# Single and Paired Substitutions in a Minibinder against Bacterial dTTP/UTP Pyrophosphatase

The target is the bacterial dTTP/UTP pyrophosphatase, and the binder is a minibinder of 63 residues. All structures and binding effects described here are computed; none has been measured.

Target sequence: MSKFILASASPRRQALLSQLGTPFTVLPADIDERHHAGEVPRDYVMRMSRTKAEHVAQQYPEAWVLGADTIVTIDERILGKPKDAADAAAMLRSLSGRVHDVMTGLALVHHGQGYEALETVSTRIYFRSLSEADISTYIAAKKPFDKAGAYAIQDQDGVFVEQYEGCYTNVVGLPLQRTAAMLRDAGFSLSDT

Starting binder sequence: SAADEYSRIRVQVIVLGHEVDFLLNKVAASGYVSEHDAAMLRRKARQLEELMEAYRSWLRRNQ

The two are predicted to dock like this:
């Protein structure tokens, strides 16, 4: 079996991918993540996941590489990882009492085989109204600086999310059913021995 | 194949476990069920996943 690399530093993605039972190593991709003028959220997240996968795959042409990127989007704006506590609070205020989407781009590549599979998965999130105390307490307790939109659904924060429509593990960081299907289509065995 | 079908079901069970955890967090926050009972329900859900994996292993040994 060819080597399998996850091109992501996200601990949540690492934990989720490990549940599929396929061994992998982690090699985060250091790429330019700047948004291009006029780029819609779906195109941005696909470009990020593809660029991360290609960056690593060019260095390891005999390996399978999975790239992933996750954004929170509202009103065609992209909420990435907050820079600091003030930025995190501003993000949570903008989501408060509203509906937003969580989008993940997936890219599976094998440079040596010329293989590329791309997918975007979206989940709709319904947020309750948040008080300033809700926001400040959450930020102090969870320090959500590595999380798009400044929150994680699994942090016992079901209090923020009233409901969702779509793939739940997508919101956590990796849409497991779609990732598993993509890997099977590429010939991976996901059965434990 | 049977192995492919088992793999798809296994992934669905893993996903369902995450979804059950989310729902139990909401129920606990609502006050309808105590934190103790919610924790017990989470433990039972994980036990089910473990039994599914044990059953898979048994099936492969006894083919």
């Amino acid at each position: 079996m060819s080597k399998f690399i996850l091109a992501s530093a996200s601990p949540r993605r690492q934990a989720l991918l490990s549940q599929l039972g396929t061994p992998f190593t982690v090699l985060p991709a250091d790429i330019d993540e700047r948004h291009h003028a006029g780029e819609v959220p779906r195109d941005y997240v696909m470009r990020m996941s593809r660029t991360k996968a290609e960056h690593v795959a060019q260095q390891y042409p005999e390996a399978w590489v999975l790239g992933a990127d996750t954004i929170v989007t509202i009103d065609e704006r992209i909420l990435g990882k907050p820079k600091d506590a003030a930025d995190a609070a501003a993000m949570l205020r903008s989501l408060s009492g509203r509906v937003h989407d969580v989008m993940t781009g997936l890219a599976l590549v094998h440079h040596g085989q010329g293989y590329e599979a791309l997918e975007t998965v979206s989940t709709r999130i319904y947020f309750r109204s948040l008080s300033e105390a809700d926001i400040s307490t959450y930020i102090a307790a969870k320090k959500p600086f590595d999380k798009a939109g400044a929150y994680a659904i699994q942090d016992q924060d079901g209090v923020f999310v009233e409901q969702y429509e779509g793939c739940y593990t997508n919101v956590v960081g990796l849409p497991l059913q779609r990732t598993a299907a993509m890997l099977r289509d590429a010939g991976f065995s996901l059965s434990d021995t | 194949s049977a192995a492919d079908e088992y793999s798809r079901i296994r992934v669905q069970v893993i996903v369902l476990g995450h979804e059950v955890d989310f729902l139990l967090n909401k129920v606990a926050a609502s006050g309808y069920v105590s934190e103790h009972d919610a924790a017990m329900l989470r433990r039972k859900a994980r036990q089910l996943e473990e039994l599914m994996e044990a059953y898979r292993s048994w099936l492969r040994r006894n083919q």

## Arg8Ala

The first candidate replaces Arg8, on the first helix of the binder, with alanine. In the parent, here the starting design, the Arg8 side chain lies against Arg184, which sits on a helix of the target.

Arg8Ala vs. the parent: predicted equivalent. Ala8 is left with only a marginal contact to the target's Arg184. The likely reason is that two positively charged side chains gain little from each other, so trimming one costs little. The parent keeps Arg8.

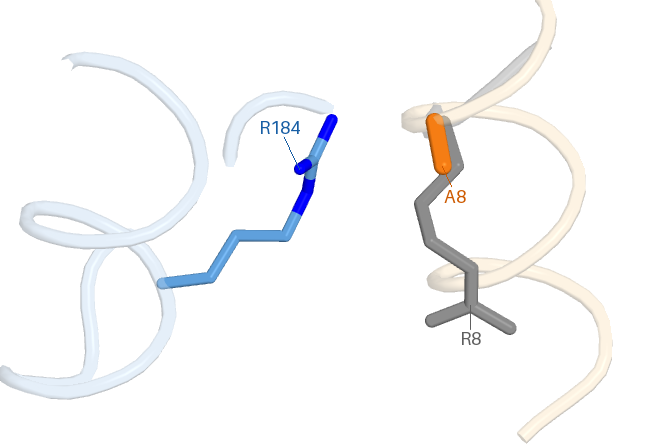
Close-up of Arg8Ala beside Arg184 of the target, with the old side chain in gray, the new one in orange and the target residue in blue. The close-ups each come from a single predicted structure, whose polar contacts are dashed; the text follows the consensus of the predictions, so the two can differ.

## Ile14Met/Lys26Arg

This candidate carries two substitutions on the first helix. Ile14 rests on the target's Gln19, a helix residue. Lys26, further along, uses its side chain to hydrogen-bond the backbone of Glu162, on a target strand.

Under Ile14Met/Lys26Arg, predicted affinity for the target goes down. The model does not settle on a dependable placement for this variant, so its new contacts cannot be described. Arginine preserves the positive charge at position 26 and methionine stays nonpolar at 14, so gross chemistry offers no ready explanation, and the pair does not show which change is responsible. The parent is unchanged.

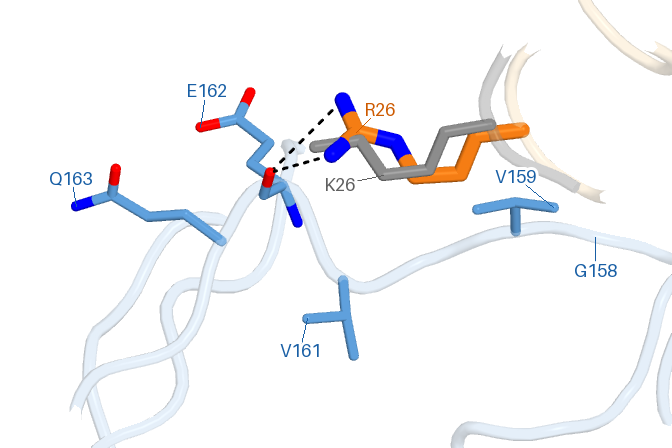
Close-up of Lys26Arg, with Gly158, Val159, Val161, Glu162 and Gln163 of the target.

## Glu19Lys/Phe22Tyr

Both substitutions fall in the middle of the first helix. Glu19 hydrogen-bonds Tyr164 of the target and lies against Tyr168. Phe22 is buried among Ile153, Val161, Tyr164 and Tyr168, a largely nonpolar and aromatic patch.

At the tyrosine-lined patch, Glu19Lys/Phe22Tyr in the binder is predicted to weaken binding to the target, and by a large margin. Again the modelled placement is too uncertain to read contacts from. Reversing the charge at position 19 is the more drastic change of the two and may be the more costly, but this candidate alone cannot separate them. Neither is carried forward.

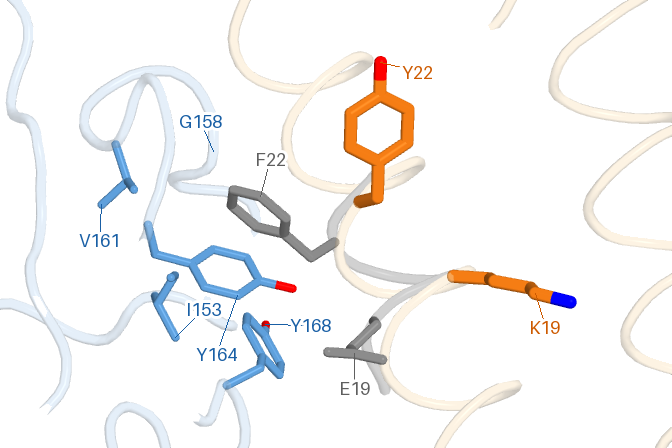
Close-up of Phe22Tyr and Glu19Lys, the variant laid onto the pose of the earlier design, with Ile153, Gly158, Val161, Tyr164 and Tyr168 of the target.

## Glu19His

Here position 19 changes by itself. The parent still has Glu19, with its hydrogen bond to the target's Tyr164 and its packing on Tyr168.

Glu19His vs. the parent: predicted weaker. His19 keeps a hydrogen bond to Tyr164 and also packs on it, but gives up Tyr168. Elsewhere, Asp4 of the binder comes to rest on the target's Arg184 and His36 hydrogen-bonds Gln163, while Val15 loses Leu176 and His18 loses Leu16. Since the hydrogen bond survives, the loss of glutamate's negative charge is a plausible cause. Glu19 stays.

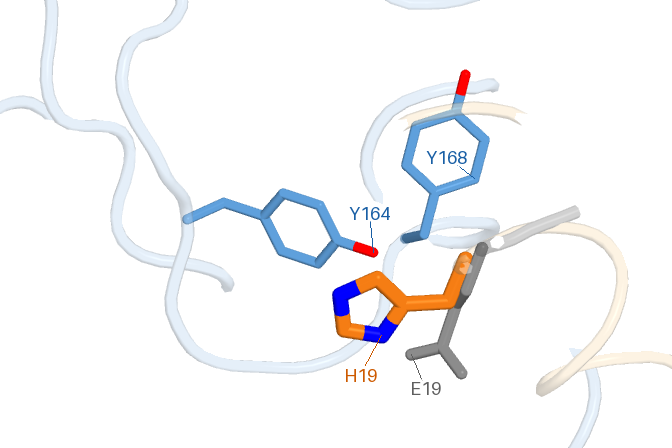
Close-up of Glu19His, with Tyr164 and Tyr168 of the target.

## Leu48Lys

Leu48 lies on the second helix of the binder and makes no steady contact with the target in the parent. The candidate puts a lysine there.

Under Leu48Lys, predicted affinity for the target goes up, and the change is large. Lys48 does not touch the target either. Asp4 now packs on the target's Arg184 and His36 hydrogen-bonds Gln163, while His18 loses Leu16 and Glu19 loses its hydrogen bond to Tyr164. Those same two gains accompanied the weaker Glu19His, so the contacts do not explain this result. Leu48Lys is carried forward, and the parent now has Lys48.

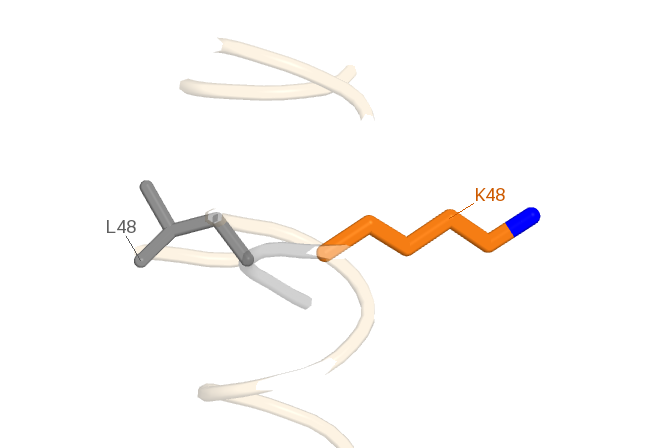
Close-up of Leu48Lys, the old binder laid onto the new pose, with no target residue close enough to be drawn.

## Arg8Val

Position 8 is revisited in the new parent. Arg8 still packs on the target's Arg184, placing two like charges close together. Valine removes the charge and leaves a small, nonpolar side chain.

Facing the target's Arg184, Arg8Val in the binder is predicted to strengthen binding to the target. Val8 makes only a slight contact with Arg184. Relief of the repulsion between the two arginines may contribute, but it cannot be the whole account: alanine removed the same charge from the earlier parent without a predicted gain. Arg8Val joins Leu48Lys in the parent.

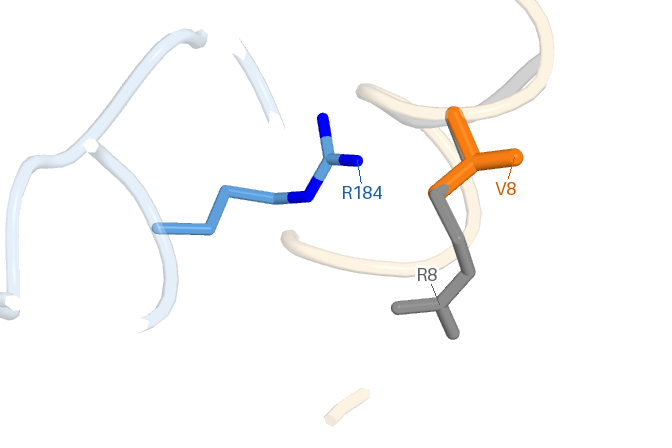
Close-up of Arg8Val, with Arg184 of the target.

## Gln12Asp/His18Lys

Two more positions on the first helix change together. Gln12 has only a glancing contact with Gln177, on a target helix. His18 hydrogen-bonds Gln19 and packs on Tyr168 and Thr169.

Gln12Asp/His18Lys vs. the parent: predicted stronger. Asp12 forms a hydrogen bond with the target's Gln177. Lys18 keeps the hydrogen bond to Gln19 and the packing on Tyr168, and exchanges Thr169 for Leu16. Val11 loses its contact with Ala180. The new polar contact at Gln177 is a plausible source of the gain, though the pair leaves the two contributions unseparated. Both substitutions enter the parent, alongside Lys48 and Val8.

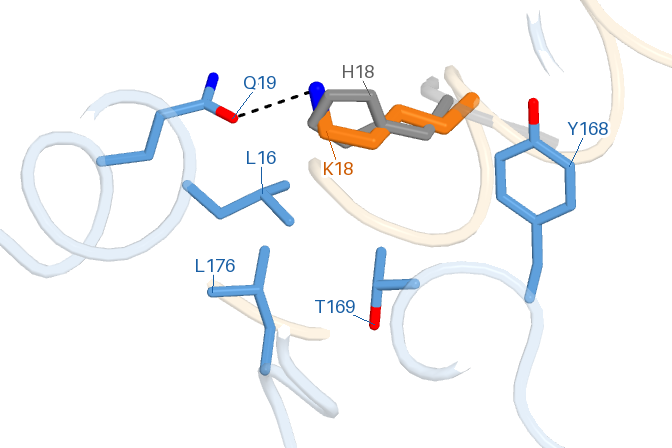
Close-up of His18Lys, with Leu16, Gln19, Tyr168, Thr169 and Leu176 of the target.

## Ser7Tyr

Ser7, near the start of the first helix, hydrogen-bonds the target's Arg184. Tyrosine replaces this small polar residue with a large aromatic one.

Under Ser7Tyr, predicted affinity for the target goes down. Tyr7 packs on Leu20, Ala180, Arg184 and Leu190 of the target, and Val11 regains Ala180, yet the hydrogen bond to Arg184 is gone. The broader packing apparently does not repay the lost polar contact. The parent keeps Ser7.

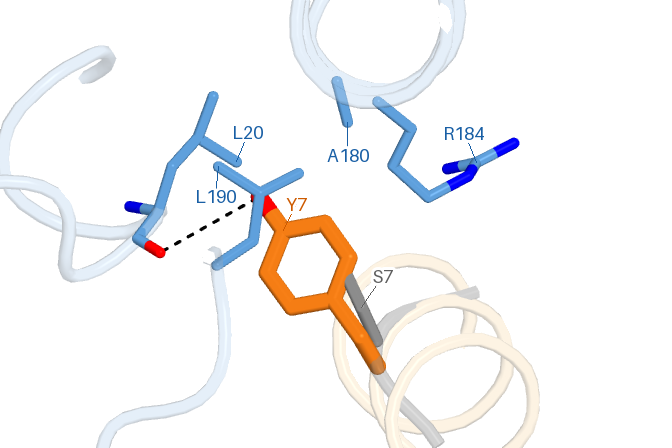
Close-up of Ser7Tyr, with Leu20, Ala180, Arg184 and Leu190 of the target.

## Val8Ile

This candidate lengthens the Val8 side chain slightly. In the parent, Val8 only grazes the target's Arg184.

Next to the target's Arg184, Val8Ile in the binder is predicted to leave binding to the target as is. Ile8 does pack on Arg184, so the added contact brings no visible benefit. A nonpolar side chain probably gains little from resting on a charged one. Val8 remains.

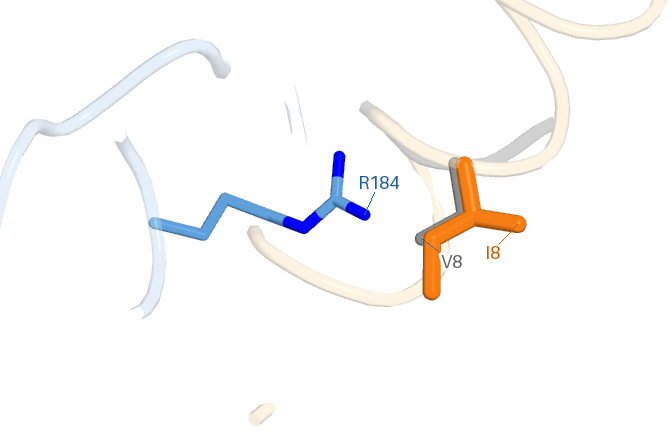
Close-up of Val8Ile, with Arg184 of the target.

## Ile14Trp/Lys18Met

Ile14 packs on the target's Gln19, the same residue that Lys18 hydrogen-bonds. Lys18 also packs on Leu16 and Tyr168. The candidate places a large aromatic residue at 14 and an uncharged, flexible one at 18.

Ile14Trp/Lys18Met vs. the parent: predicted weaker. Trp14 reaches Leu16, Gln19 and Leu176 of the target and hydrogen-bonds Gln19. Met18 keeps its packing on Leu16 and Tyr168 but has no hydrogen bond. Val15 gains Thr169, and Glu19 gains a hydrogen bond to Tyr164. The contacts look richer overall and so do not explain the drop; loss of the lysine's charge is one possibility, but the two changes are not separated. The parent stands.

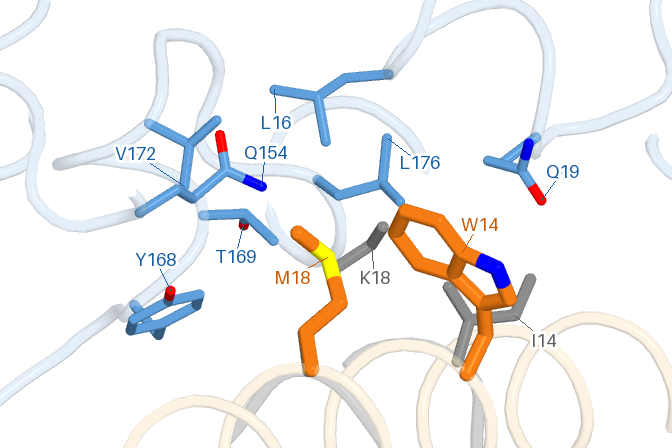
Close-up of Lys18Met and Ile14Trp, with Leu16, Gln19, Gln154, Tyr168, Thr169, Val172 and Leu176 of the target.

## Glu19Asp

In the current parent Glu19 packs on the target's Tyr168. Aspartate carries the same negative charge on a shorter side chain.

Under Glu19Asp, predicted affinity for the target holds steady. Asp19 hydrogen-bonds Tyr164 in place of the packing on Tyr168, while Val15 loses Leu176 and Lys18 loses Leu16. Retention of the negative charge may be what keeps the two designs level. Glu19 is retained.

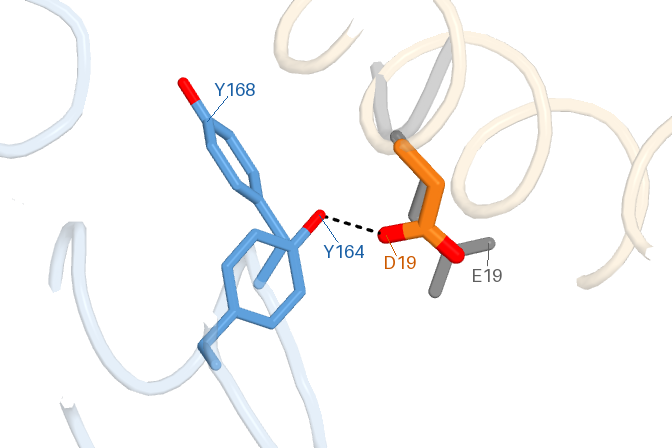
Close-up of Glu19Asp, with Tyr164 and Tyr168 of the target.

## Val8Met/Val15Ile

Val8 again makes only a slight contact with Arg184. Val15, two turns further along the helix, packs on Leu176 and Gln177 of the target. Both are exchanged for larger nonpolar residues.

Along the first helix, Val8Met/Val15Ile in the binder is predicted to weaken binding to the target. Met8 packs on Ala180 and Ala181, and Ile15 touches the same residues as Val15 did. Val11 trades Gln177 for Ala180, and Ser7 loses its hydrogen bond to Arg184. That lost polar contact may account for the decline, but neither substitution can be blamed individually. Both valines stay.

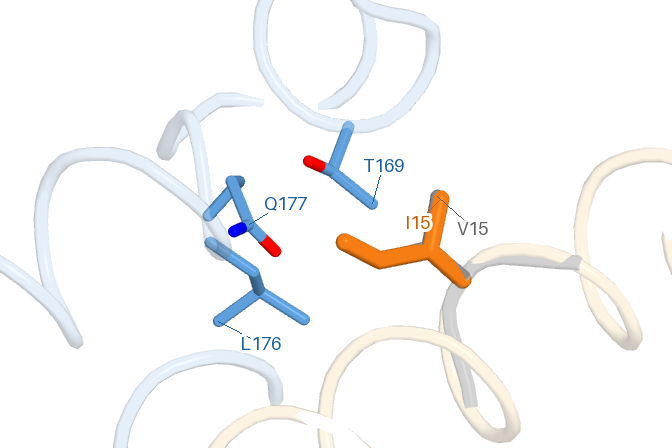
Close-up of Val15Ile, with Thr169, Leu176 and Gln177 of the target.

## Asp12Tyr

Asp12 hydrogen-bonds the target's Gln177. Tyrosine is bulkier, aromatic and uncharged.

Asp12Tyr vs. the parent: predicted far weaker. Tyr12 packs on Gln177 without hydrogen-bonding it. Val8 now packs on Arg184, and Glu19 gains a hydrogen bond to Tyr164, but neither offsets the loss. The missing hydrogen bond at Gln177 is the likeliest reason. Asp12 is kept.

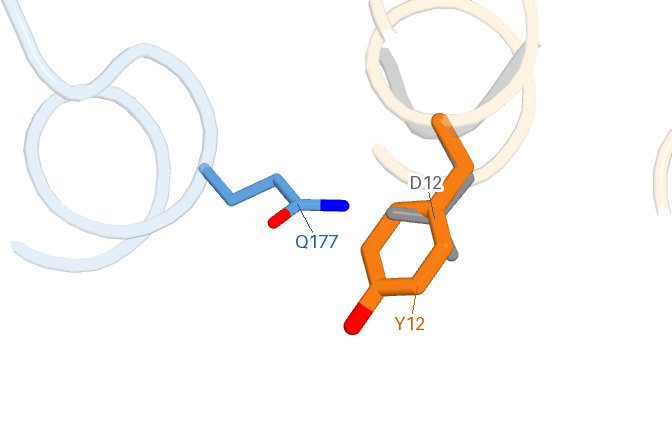
Close-up of Asp12Tyr, with Gln177 of the target.

## Phe22Tyr

Phe22 packs on Ile153, Val161, Tyr164 and Tyr168 of the target. Tyrosine, tried earlier only alongside Glu19Lys, adds a hydroxyl group to the ring.

Under Phe22Tyr, predicted affinity for the target holds steady. Tyr22 keeps Ile153, Tyr164 and Tyr168 but loses Val161. Val11 gains Ala180, Val15 gains Thr169, and the Lys26 side chain hydrogen-bonds the backbone of Val161. The preserved aromatic ring probably explains the tolerance. The result also suggests that Glu19Lys caused most of the earlier large loss, although the parent has changed since. Phe22 stays.

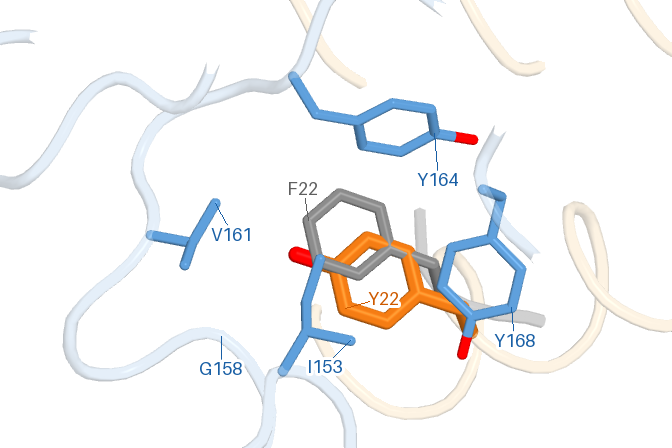
Close-up of Phe22Tyr, with Ile153, Gly158, Val161, Tyr164 and Tyr168 of the target.

## Asp12Gln

This candidate restores the original glutamine at position 12 while leaving Lys18 in place. Asp12 again starts from its hydrogen bond to the target's Gln177.

At the target's Gln177, Asp12Gln in the binder is predicted to weaken binding to the target, by a large margin. Gln12 has only a faint contact with Gln177, and Val11 gains Ala180. Loss of the hydrogen bond, and of the negative charge with it, fits both this outcome and that of Asp12Tyr. It also indicates that the earlier paired gain depends on Asp12. The parent keeps the aspartate.

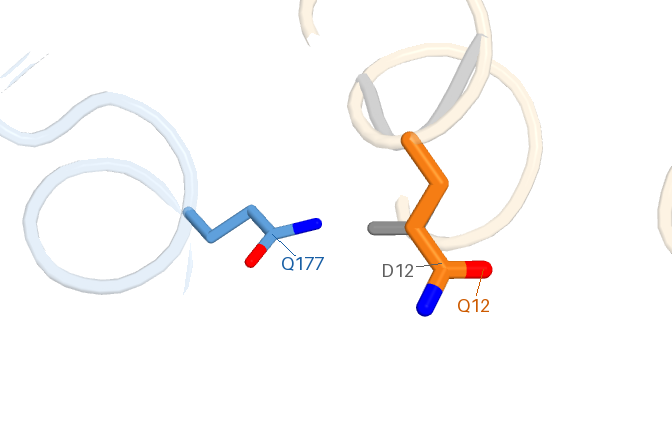
Close-up of Asp12Gln, with Gln177 of the target.

## Lys26Phe

Lys26 forms a salt bridge with Glu162 of the target and packs on Glu162 and Val159. Phenylalanine exchanges this charged side chain for a nonpolar aromatic one.

Lys26Phe vs. the parent: predicted far weaker. Phe26 still packs on Glu162, but the salt bridge and the contact with Val159 are gone. Leaving the target's glutamate without a partner of opposite charge is the probable cause. Lys26 is retained.

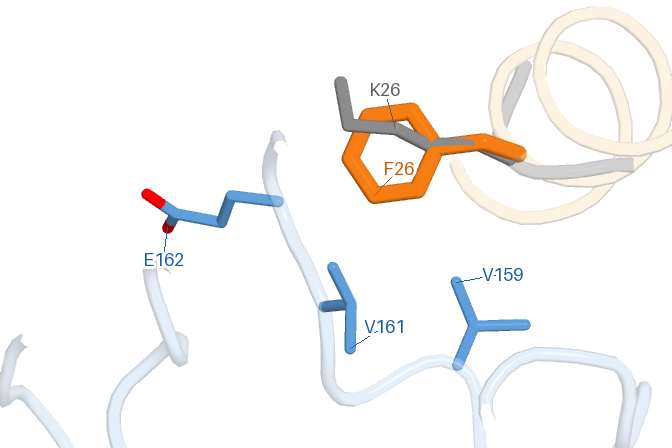
Close-up of Lys26Phe, with Val159, Val161 and Glu162 of the target.

## The Final Design

The best design combines Arg8Val, Gln12Asp, His18Lys and Leu48Lys. Its predicted affinity is far higher than that of the starting design.

Final binder sequence: SAADEYSVIRVDVIVLGKEVDFLLNKVAASGYVSEHDAAMLRRKARQKEELMEAYRSWLRRNQ

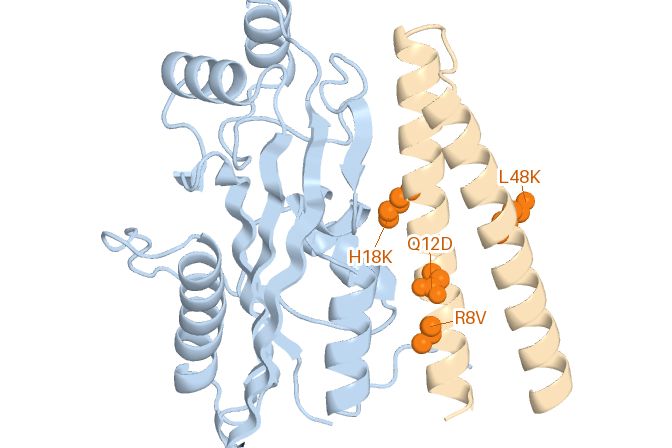
The whole final complex, with the target in pale blue, the binder in pale orange and the side chains that differ from the start as orange spheres.

## What This Target Wants from a Binder

The predictions favor a first helix that combines a nonpolar face with well-placed polar and charged residues. Phe22 fills the patch formed by the target's Ile153, Val161, Tyr164 and Tyr168; an aromatic side chain suits it, and tyrosine serves about as well. Val11 and Val15 pack around Leu176 and Gln177. Enlarging Val15 brought no new contact, though its effect was tested only together with a change at position 8.

The polar positions are more demanding. Position 12 favors aspartate, hydrogen-bonded to the target's Gln177; glutamine and tyrosine are both predicted to be much worse. Position 26 favors lysine opposite Glu162, and a nonpolar aromatic residue there should be avoided. Arginine at 26 was tried only in a pair, so its own effect remains open. Position 19 favors a negative charge near Tyr164 and Tyr168: aspartate matches glutamate, histidine is weaker, and lysine appears poor, with the doubt that it was tested in a pair. Position 7 favors a small polar serine that hydrogen-bonds Arg184 over a bulky tyrosine.

Lysine at 18 hydrogen-bonds Gln19, but its separate contribution is unresolved, as is that of Ile14, which packs on the same target residue. At position 8, a small nonpolar residue is preferred to arginine beside the target's Arg184, though the benefit depended on the parent, and extra bulk there adds nothing evident. Arg10, whose side chain hydrogen-bonds the backbone of Gln19 and Leu20, was never varied; keeping it is the cautious choice.

Finally, Leu48Lys shows that a position away from the interface can matter greatly in the predictions, even when the contacts give no reason. More contact is not a dependable guide either: several bulkier side chains touched more of the target and were still predicted to bind less well.